# Fitting a nanobody to a helix and strand of a bacterial PqqD family protein

The site on this bacterial PqqD family protein poses a mixed chemical problem. Leucines and a phenylalanine form a nonpolar patch between a helix and a strand, while acidic and basic side chains line its edges. A binder must cover the patch without leaving nearby polar groups short of partners. All structures and binding effects here were computed, not measured, and may be mistaken.

Target sequence: MQLTDTTTIPPQVMTRTVGNEMVILDLASGTYFGLDPVGARIWALMGEGRTLAEICDQMLEEYEVTREALEADALRLAGELEAQGLIRVRSDS

Starting nanobody: QVQLVESGGGLVQAGGSLRLSCAASGSSSSIRYEGWYRQAPGKQRELVAAIDDEEDITYADSVKGRFTLSRDNAKNTVYLQMNSLKPEDTAVYYCNVRAAMYYWGQGTQVTVSS

Computed backbone of the complex, before any changes:
Amino acid sequence: MQLTDTTTIPPQVMTRTVGNEMVILDLASGTYFGLDPVGARIWALMGEGRTLAEICDQMLEEYEVTREALEADALRLAGELEAQGLIRVRSDS
Amino acid sequence: QVQLVESGGGLVQAGGSLRLSCAASGSSSSIRYEGWYRQAPGKQRELVAAIDDEEDITYADSVKGRFTLSRDNAKNTVYLQMNSLKPEDTAVYYCNVRAAMYYWGQGTQVTVSS
Repeated sequence: MQLTDTTTIPPQVMTRTVGNEMVILDLASGTYFGLDPVGARIWALMGEGRTLAEICDQMLEEYEVTREALEADALRLAGELEAQGLIRVRSDS
Repeated sequence: QVQLVESGGGLVQAGGSLRLSCAASGSSSSIRYEGWYRQAPGKQRELVAAIDDEEDITYADSVKGRFTLSRDNAKNTVYLQMNSLKPEDTAVYYCNVRAAMYYWGQGTQVTVSS
């Protein structure tokens, strides 16, 4: 998983916003997951086809956080999402 | 895949004890928070006990002195020892693990009869 990667969301993954958080349902496994507000924002931007680096660029304008911390969080979330089959990763060739 | 498996619930008389366990499998992320929540019929889910990444343990006031949270890092398992159980402790108990995402167990029923 690299900052230059983009992601796609498989069709069996459903989401619902609850307040400013998000619930993810994987229909393939029947498992529920939660995202806090920062994670929900990362997920929304992934759905727009942006690279992780572009997502971080946008979110630095929205949150009071260092770039290093945000990039670490985004890579960690994307890694967990991929490991659960909730996203597919596309690498820049 | 990461899966949380709760066990140890059941029916017990008031004053009795139960030990809940929550085993996590397949996690590859840093865990920042592990704990137990419970939900009684018609009530909101509430925190029971949790341990953070600084090893600080928080208990709900209603369970302090009766419940003990512990963690076995080698087995990726969190235990909730519940002593001096009361009928008001009756609820479904849910394991919660927080990494980049929130992970929830399926729940285990605890019923305390008077």

Numbering runs sequentially along each chain and follows no antibody scheme. In the starting model, the nanobody's CDR3 loop made most of the contact. Its A100 and M101 lay against the target helix, with M101 also reaching target F33, L35 and L86. Binder Y102 paired its backbone with the strand at target G34, and binder Y103 hydrogen-bonded to target E80.

Every replacement was in the nanobody. Each mutant was built on, and compared with, the working design, meaning the best one up to that point.

## 1. Positions 28, 56 and 99

Replacing S to T at position 28, D to R at position 56 and A to R at position 99 was expected to reduce affinity. Binder S28 (CDR1) and D56 (CDR2) had no steady contacts, and A99 (CDR3) only grazed target E80. Arginine might have paired with that glutamate, but the mutant could not be placed reliably, and no single replacement could be blamed.

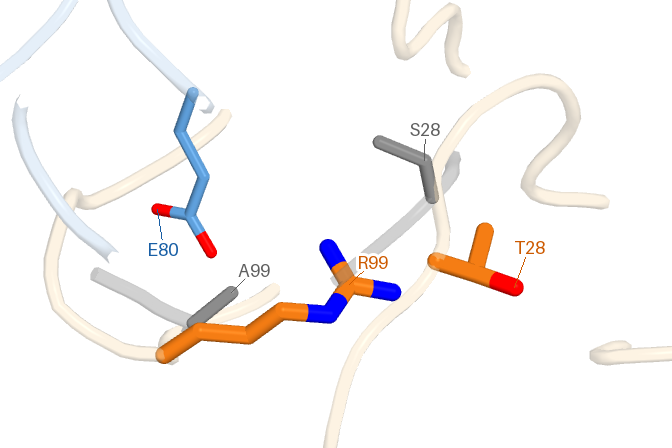
A to R at position 99 and S to T at position 28 near target E80, with old side chains gray, new ones orange and target residues blue. Here and below, any dashes link polar atoms that lie close in one sampled model; only those that persist from model to model count as bonds in the text.

## 2. Position 99

With A to L at position 99 alone, predicted affinity fell. Leucine offered more nonpolar surface where alanine had brushed target E80, yet the modelled binding mode became uncertain. The contacts did not reveal why.

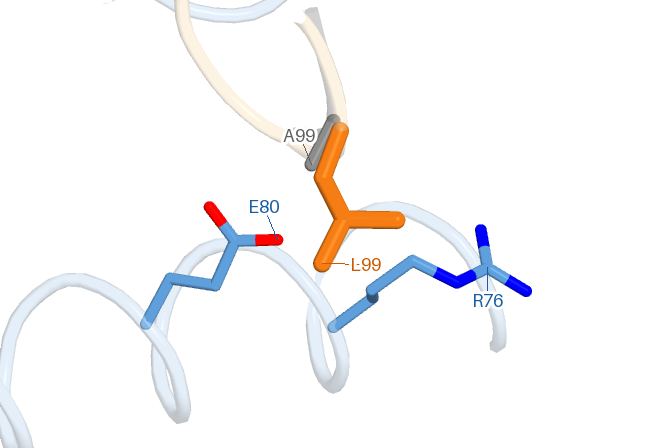
A to L at position 99, overlaid on the earlier pose, with target R76 and E80.

## 3. Positions 100 and 103

The pairing of A to S at position 100 with Y to H at position 103 was disfavored by the calculation. Binder A100 had nestled against target R76, L77 and E80, while Y103 had lain on F33, E80 and Q84. No dependable complex emerged. A hydroxyl beside the target leucine or a smaller ring at 103 could each have weakened the fit.

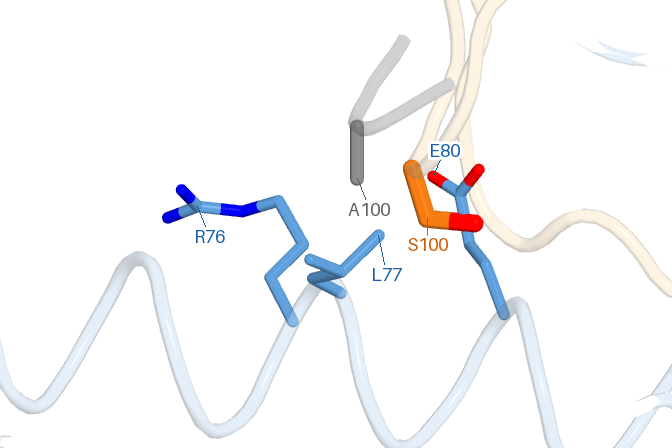
A to S at position 100, overlaid on the earlier pose, with target R76, L77 and E80.

## 4. Positions 99, 100 and 103

A to Y at position 99, A to R at position 100 and Y to E at position 103 together gave a predicted loss. The mutant had no well-defined placement. In the earlier geometry, R100 would have put a long cation near target R76, and E103 a carboxylate near target E80. Like-charge repulsion was plausible in both places.

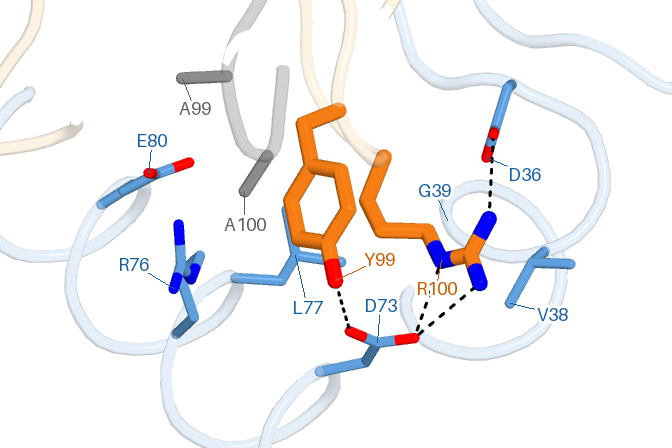
A to R at position 100 and A to Y at position 99, with target residues including D36, R76, L77 and E80.

## 5. Position 98

R to K at position 98 was predicted to boost binding. The CDR3 arginine had found no steady partner, whereas lysine formed a salt bridge with target D36, in the loop following the strand. Binder Y102 also gained contact with target L35. Since the charge was unchanged, lysine's compact, flexible tip probably suited the geometry better. This mutant became the working design.

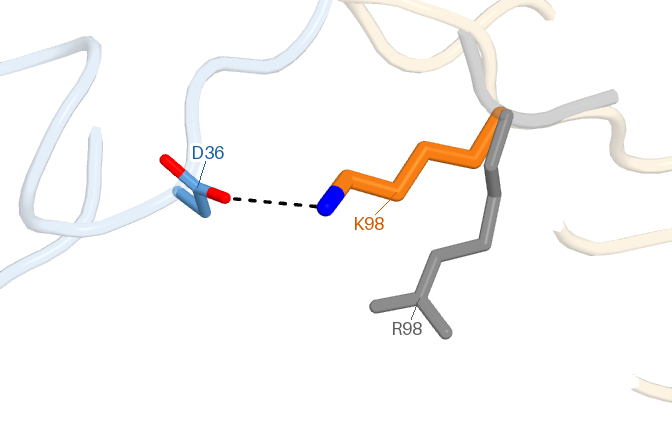
R to K at position 98, with target D36.

## 6. Positions 100 and 103

Predicted affinity fell steeply with A to H at position 100 and Y to K at position 103. The model no longer settled on a trustworthy arrangement. Histidine may have crowded the spot where alanine met the target helix. Lysine, though opposite in charge to target E80, lacked the ring that had rested on target F33.

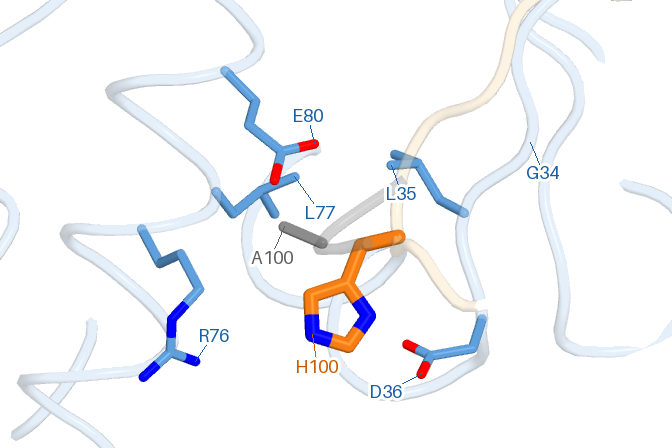
A to H at position 100, overlaid on the earlier pose, with target residues including R76, L77 and E80.

## 7. Position 103

Y to W at position 103 was expected to reduce affinity. Tryptophan still touched target F33 but gave up tyrosine's hydrogen bond to E80 and its contact with Q84. Binder K98 lost its salt bridge to target D36, and Y102 left D36 while gaining a hydrogen bond to target E21. An aromatic ring alone therefore seemed insufficient; tyrosine's size and hydroxyl probably helped position the loop.

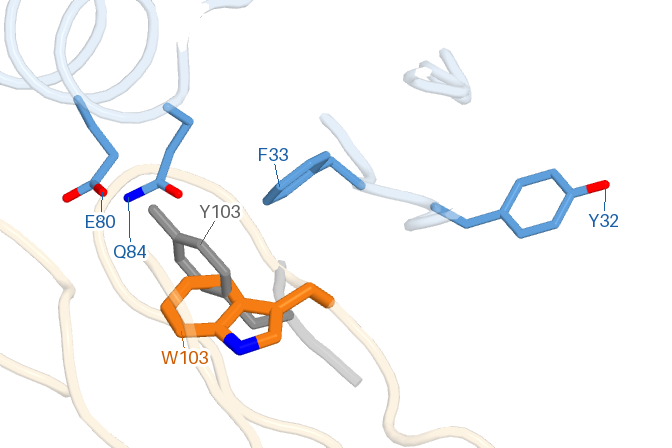
Y to W at position 103, with target Y32, F33, E80 and Q84.

## 8. Positions 99 and 103

A to V at position 99 with Y to E at position 103 produced a large predicted loss. The nanobody's position became doubtful. Valine added branching at a marginal contact, while glutamate exchanged a hydrogen-bond donor to target E80 for a like charge. The latter seemed the likelier liability, though it was not tested alone.

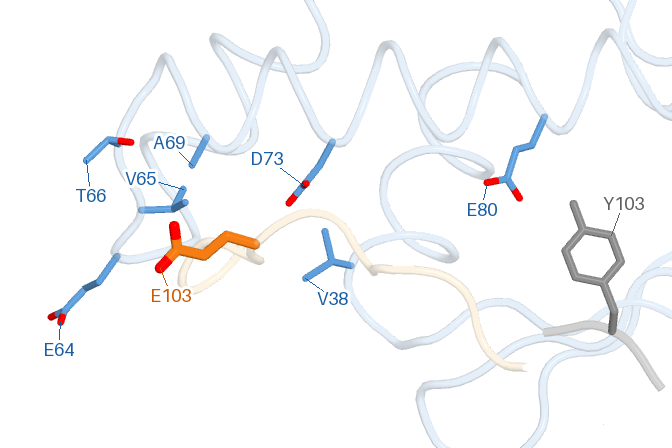
Y to E at position 103, overlaid on the earlier pose, with target residues including D73 and E80.

## 9. Positions 29 and 99

The calculation favored S to N at position 29 combined with A to L at position 99. In CDR1, serine had only skimmed target E80; the longer asparagine hydrogen-bonded to it and lay against target R76. Binder L99 now rested on E80, although Y102 lost contact with target L35.

The same leucine had been disfavored in mutant 2, so its effect may have depended on N29 or K98, or asparagine may have outweighed its cost. Both replacements entered the working design.

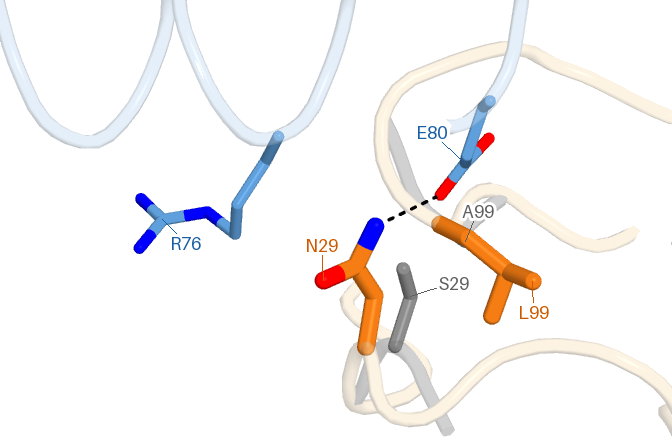
S to N at position 29 and A to L at position 99, with target R76 and E80.

## 10. Positions 29 and 101

N to E at position 29 and M to T at position 101 were predicted to diminish binding greatly. No reliable pose remained. Glutamate could not donate asparagine's hydrogen bond and would have faced the negative charge of target E80. Short, polar threonine was unlikely to fill methionine's place among target F33, L35, L77, L81 and L86. Either could have been costly.

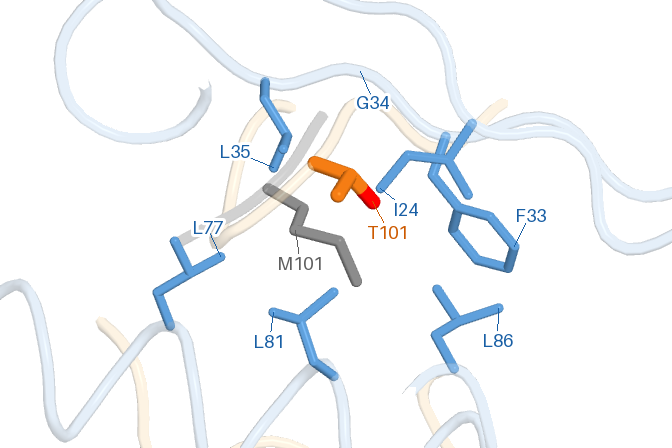
M to T at position 101, overlaid on the earlier pose, with target residues including F33, L35, L77, L81 and L86.

## 11. Position 55

E to G at position 55 left predicted affinity essentially unchanged. Neither residue made steady target contact from this CDR2 position, consistent with the acidic side chain being dispensable. The working design was kept.

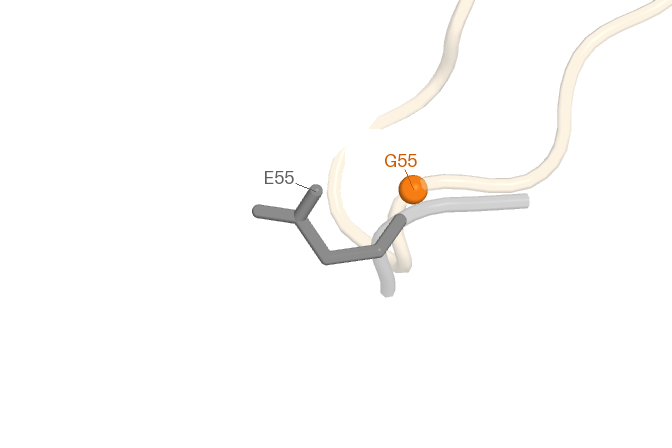
E to G at position 55, with no target residue close enough to be drawn.

## 12. Positions 27 and 99

S to R at position 27 and L to Y at position 99 were strongly disfavored by the calculation. Arginine lost the faint contact that the CDR1 serine had made with target E80, while tyrosine touched E80 as leucine had. Hydrogen bonds from binder N29 to E80 and from the binder V2 backbone to target Q84 disappeared. The added bulk may have displaced neighboring contacts.

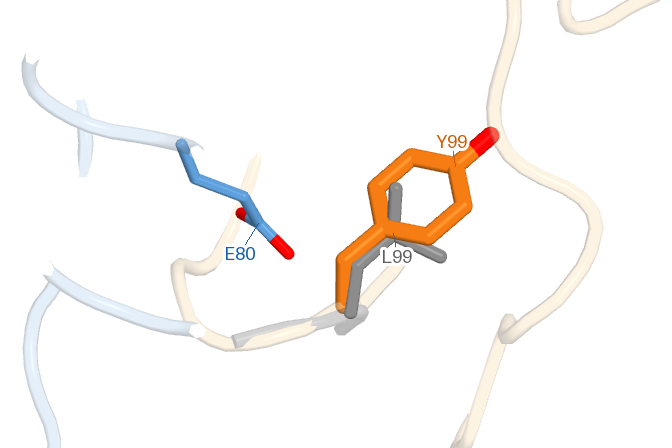
L to Y at position 99, with target E80.

## 13. Positions 99 and 103

Predicted affinity dropped sharply after L to F at position 99 and Y to D at position 103. The complex could not be modelled with confidence. Phenylalanine put a rigid ring where leucine had met target E80. Aspartate removed tyrosine's packing and brought negative charge toward that same glutamate, echoing mutants 4 and 8.

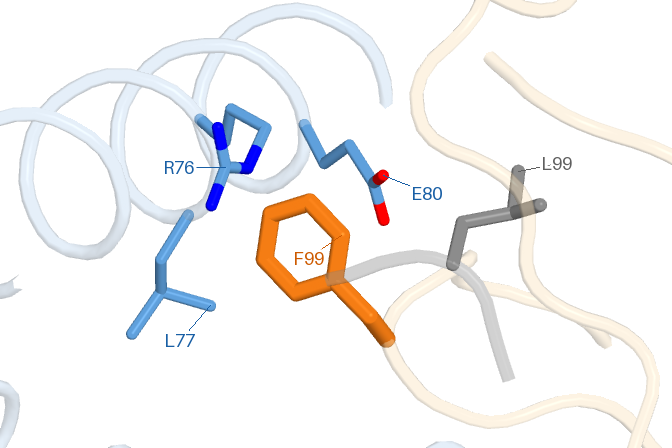
L to F at position 99, overlaid on the earlier pose, with target R76, L77 and E80.

## 14. Positions 27, 99 and 100

S to T at position 27, L to P at position 99 and A to F at position 100 were expected to reduce affinity substantially. The binding mode was left unresolved. Threonine was a modest change at a glancing contact. Proline, however, could have distorted CDR3 just before the backbone hydrogen bonds from binder residues 100 and 101 to target E80, and phenylalanine may have overfilled alanine's space.

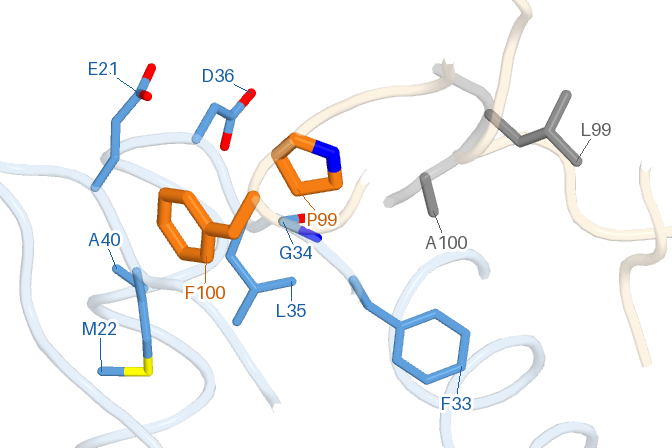
A to F at position 100 and L to P at position 99, overlaid on the earlier pose, with target residues including F33, G34, L35 and D36.

## 15. Positions 30, 34 and 55

S to P at position 30, E to M at position 34 and E to G at position 55 brought a predicted gain. Unlike serine, the CDR1 proline lay against target R76, and neighboring N29 gained a hydrogen bond to the R76 backbone. Binder L99 lost contact with target E80, and binder V2 lost its bond to Q84.

Proline may have stiffened the loop in a useful shape. Binder positions 34 and 55 made no steady contact before or after, and G55 alone had been neutral, but an indirect contribution from M34 could not be excluded. All three were carried forward.

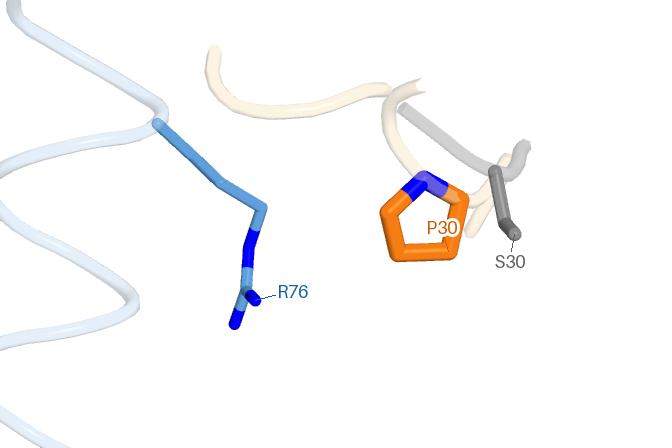
S to P at position 30, with target R76.

## 16. Positions 32 and 56

With R to K at position 32 and D to R at position 56, the calculation showed no appreciable change. Binder R32 had sat near the like charge of target R76; lysine made no steady contact, and position 56 still made none. Binder V2 regained its backbone bond to target Q84. Easing the apparent repulsion brought no net predicted benefit in this pairing, so neither replacement was retained.

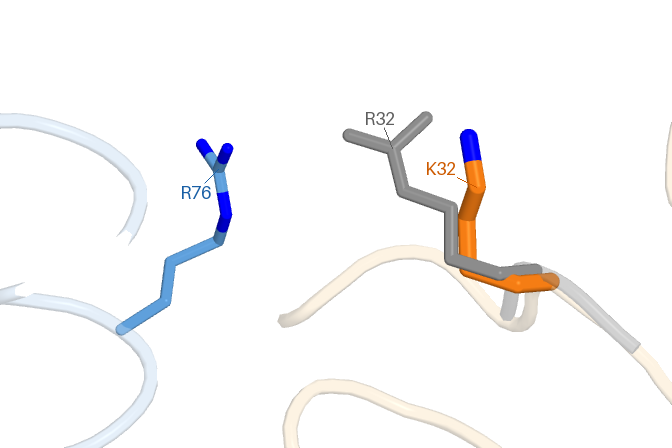
R to K at position 32, with target R76.

## The resulting design

Mutant 15 was the best overall, with a confidently modelled interface and predicted affinity far above that of the start. It carried the accumulated replacements N29, P30, M34, G55, K98 and L99.

Final nanobody: QVQLVESGGGLVQAGGSLRLSCAASGSSNPIRYMGWYRQAPGKQRELVAAIDDEGDITYADSVKGRFTLSRDNAKNTVYLQMNSLKPEDTAVYYCNVKLAMYYWGQGTQVTVSS

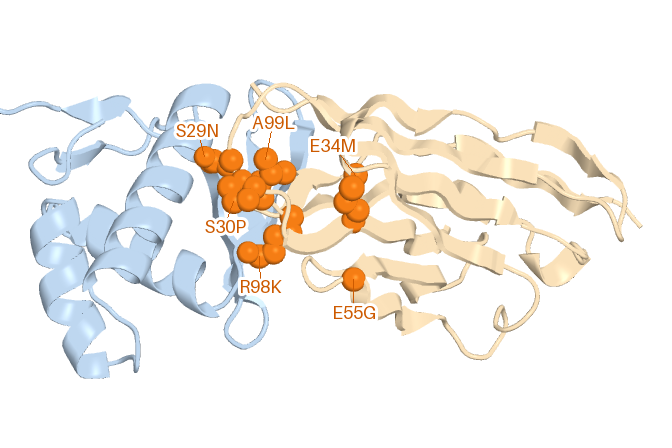
The final complex, with the target pale blue, the binder pale orange and side chains that differ from the start as orange spheres.

## What this target wants from a binder

The predictions favored preserving the CDR3 core: small alanine at 100 against the helix, long nonpolar methionine at 101 in the leucine-rich patch, a backbone at 102 paired with target G34, and tyrosine at 103 bridging target F33 and E80. The evidence at 100 and 101 came only from combined replacements, and 102 was never varied.

Around that core, they favored lysine at 98 for target D36 and, within combinations, a neutral hydrogen-bond donor at 29 for E80 and proline at 30 against R76. Leucine at 99 was acceptable only in context. The calculations argued against tryptophan at 103 and against mutants carrying acids near target E80, bulk at 100, a short polar residue at 101, or rings at 99.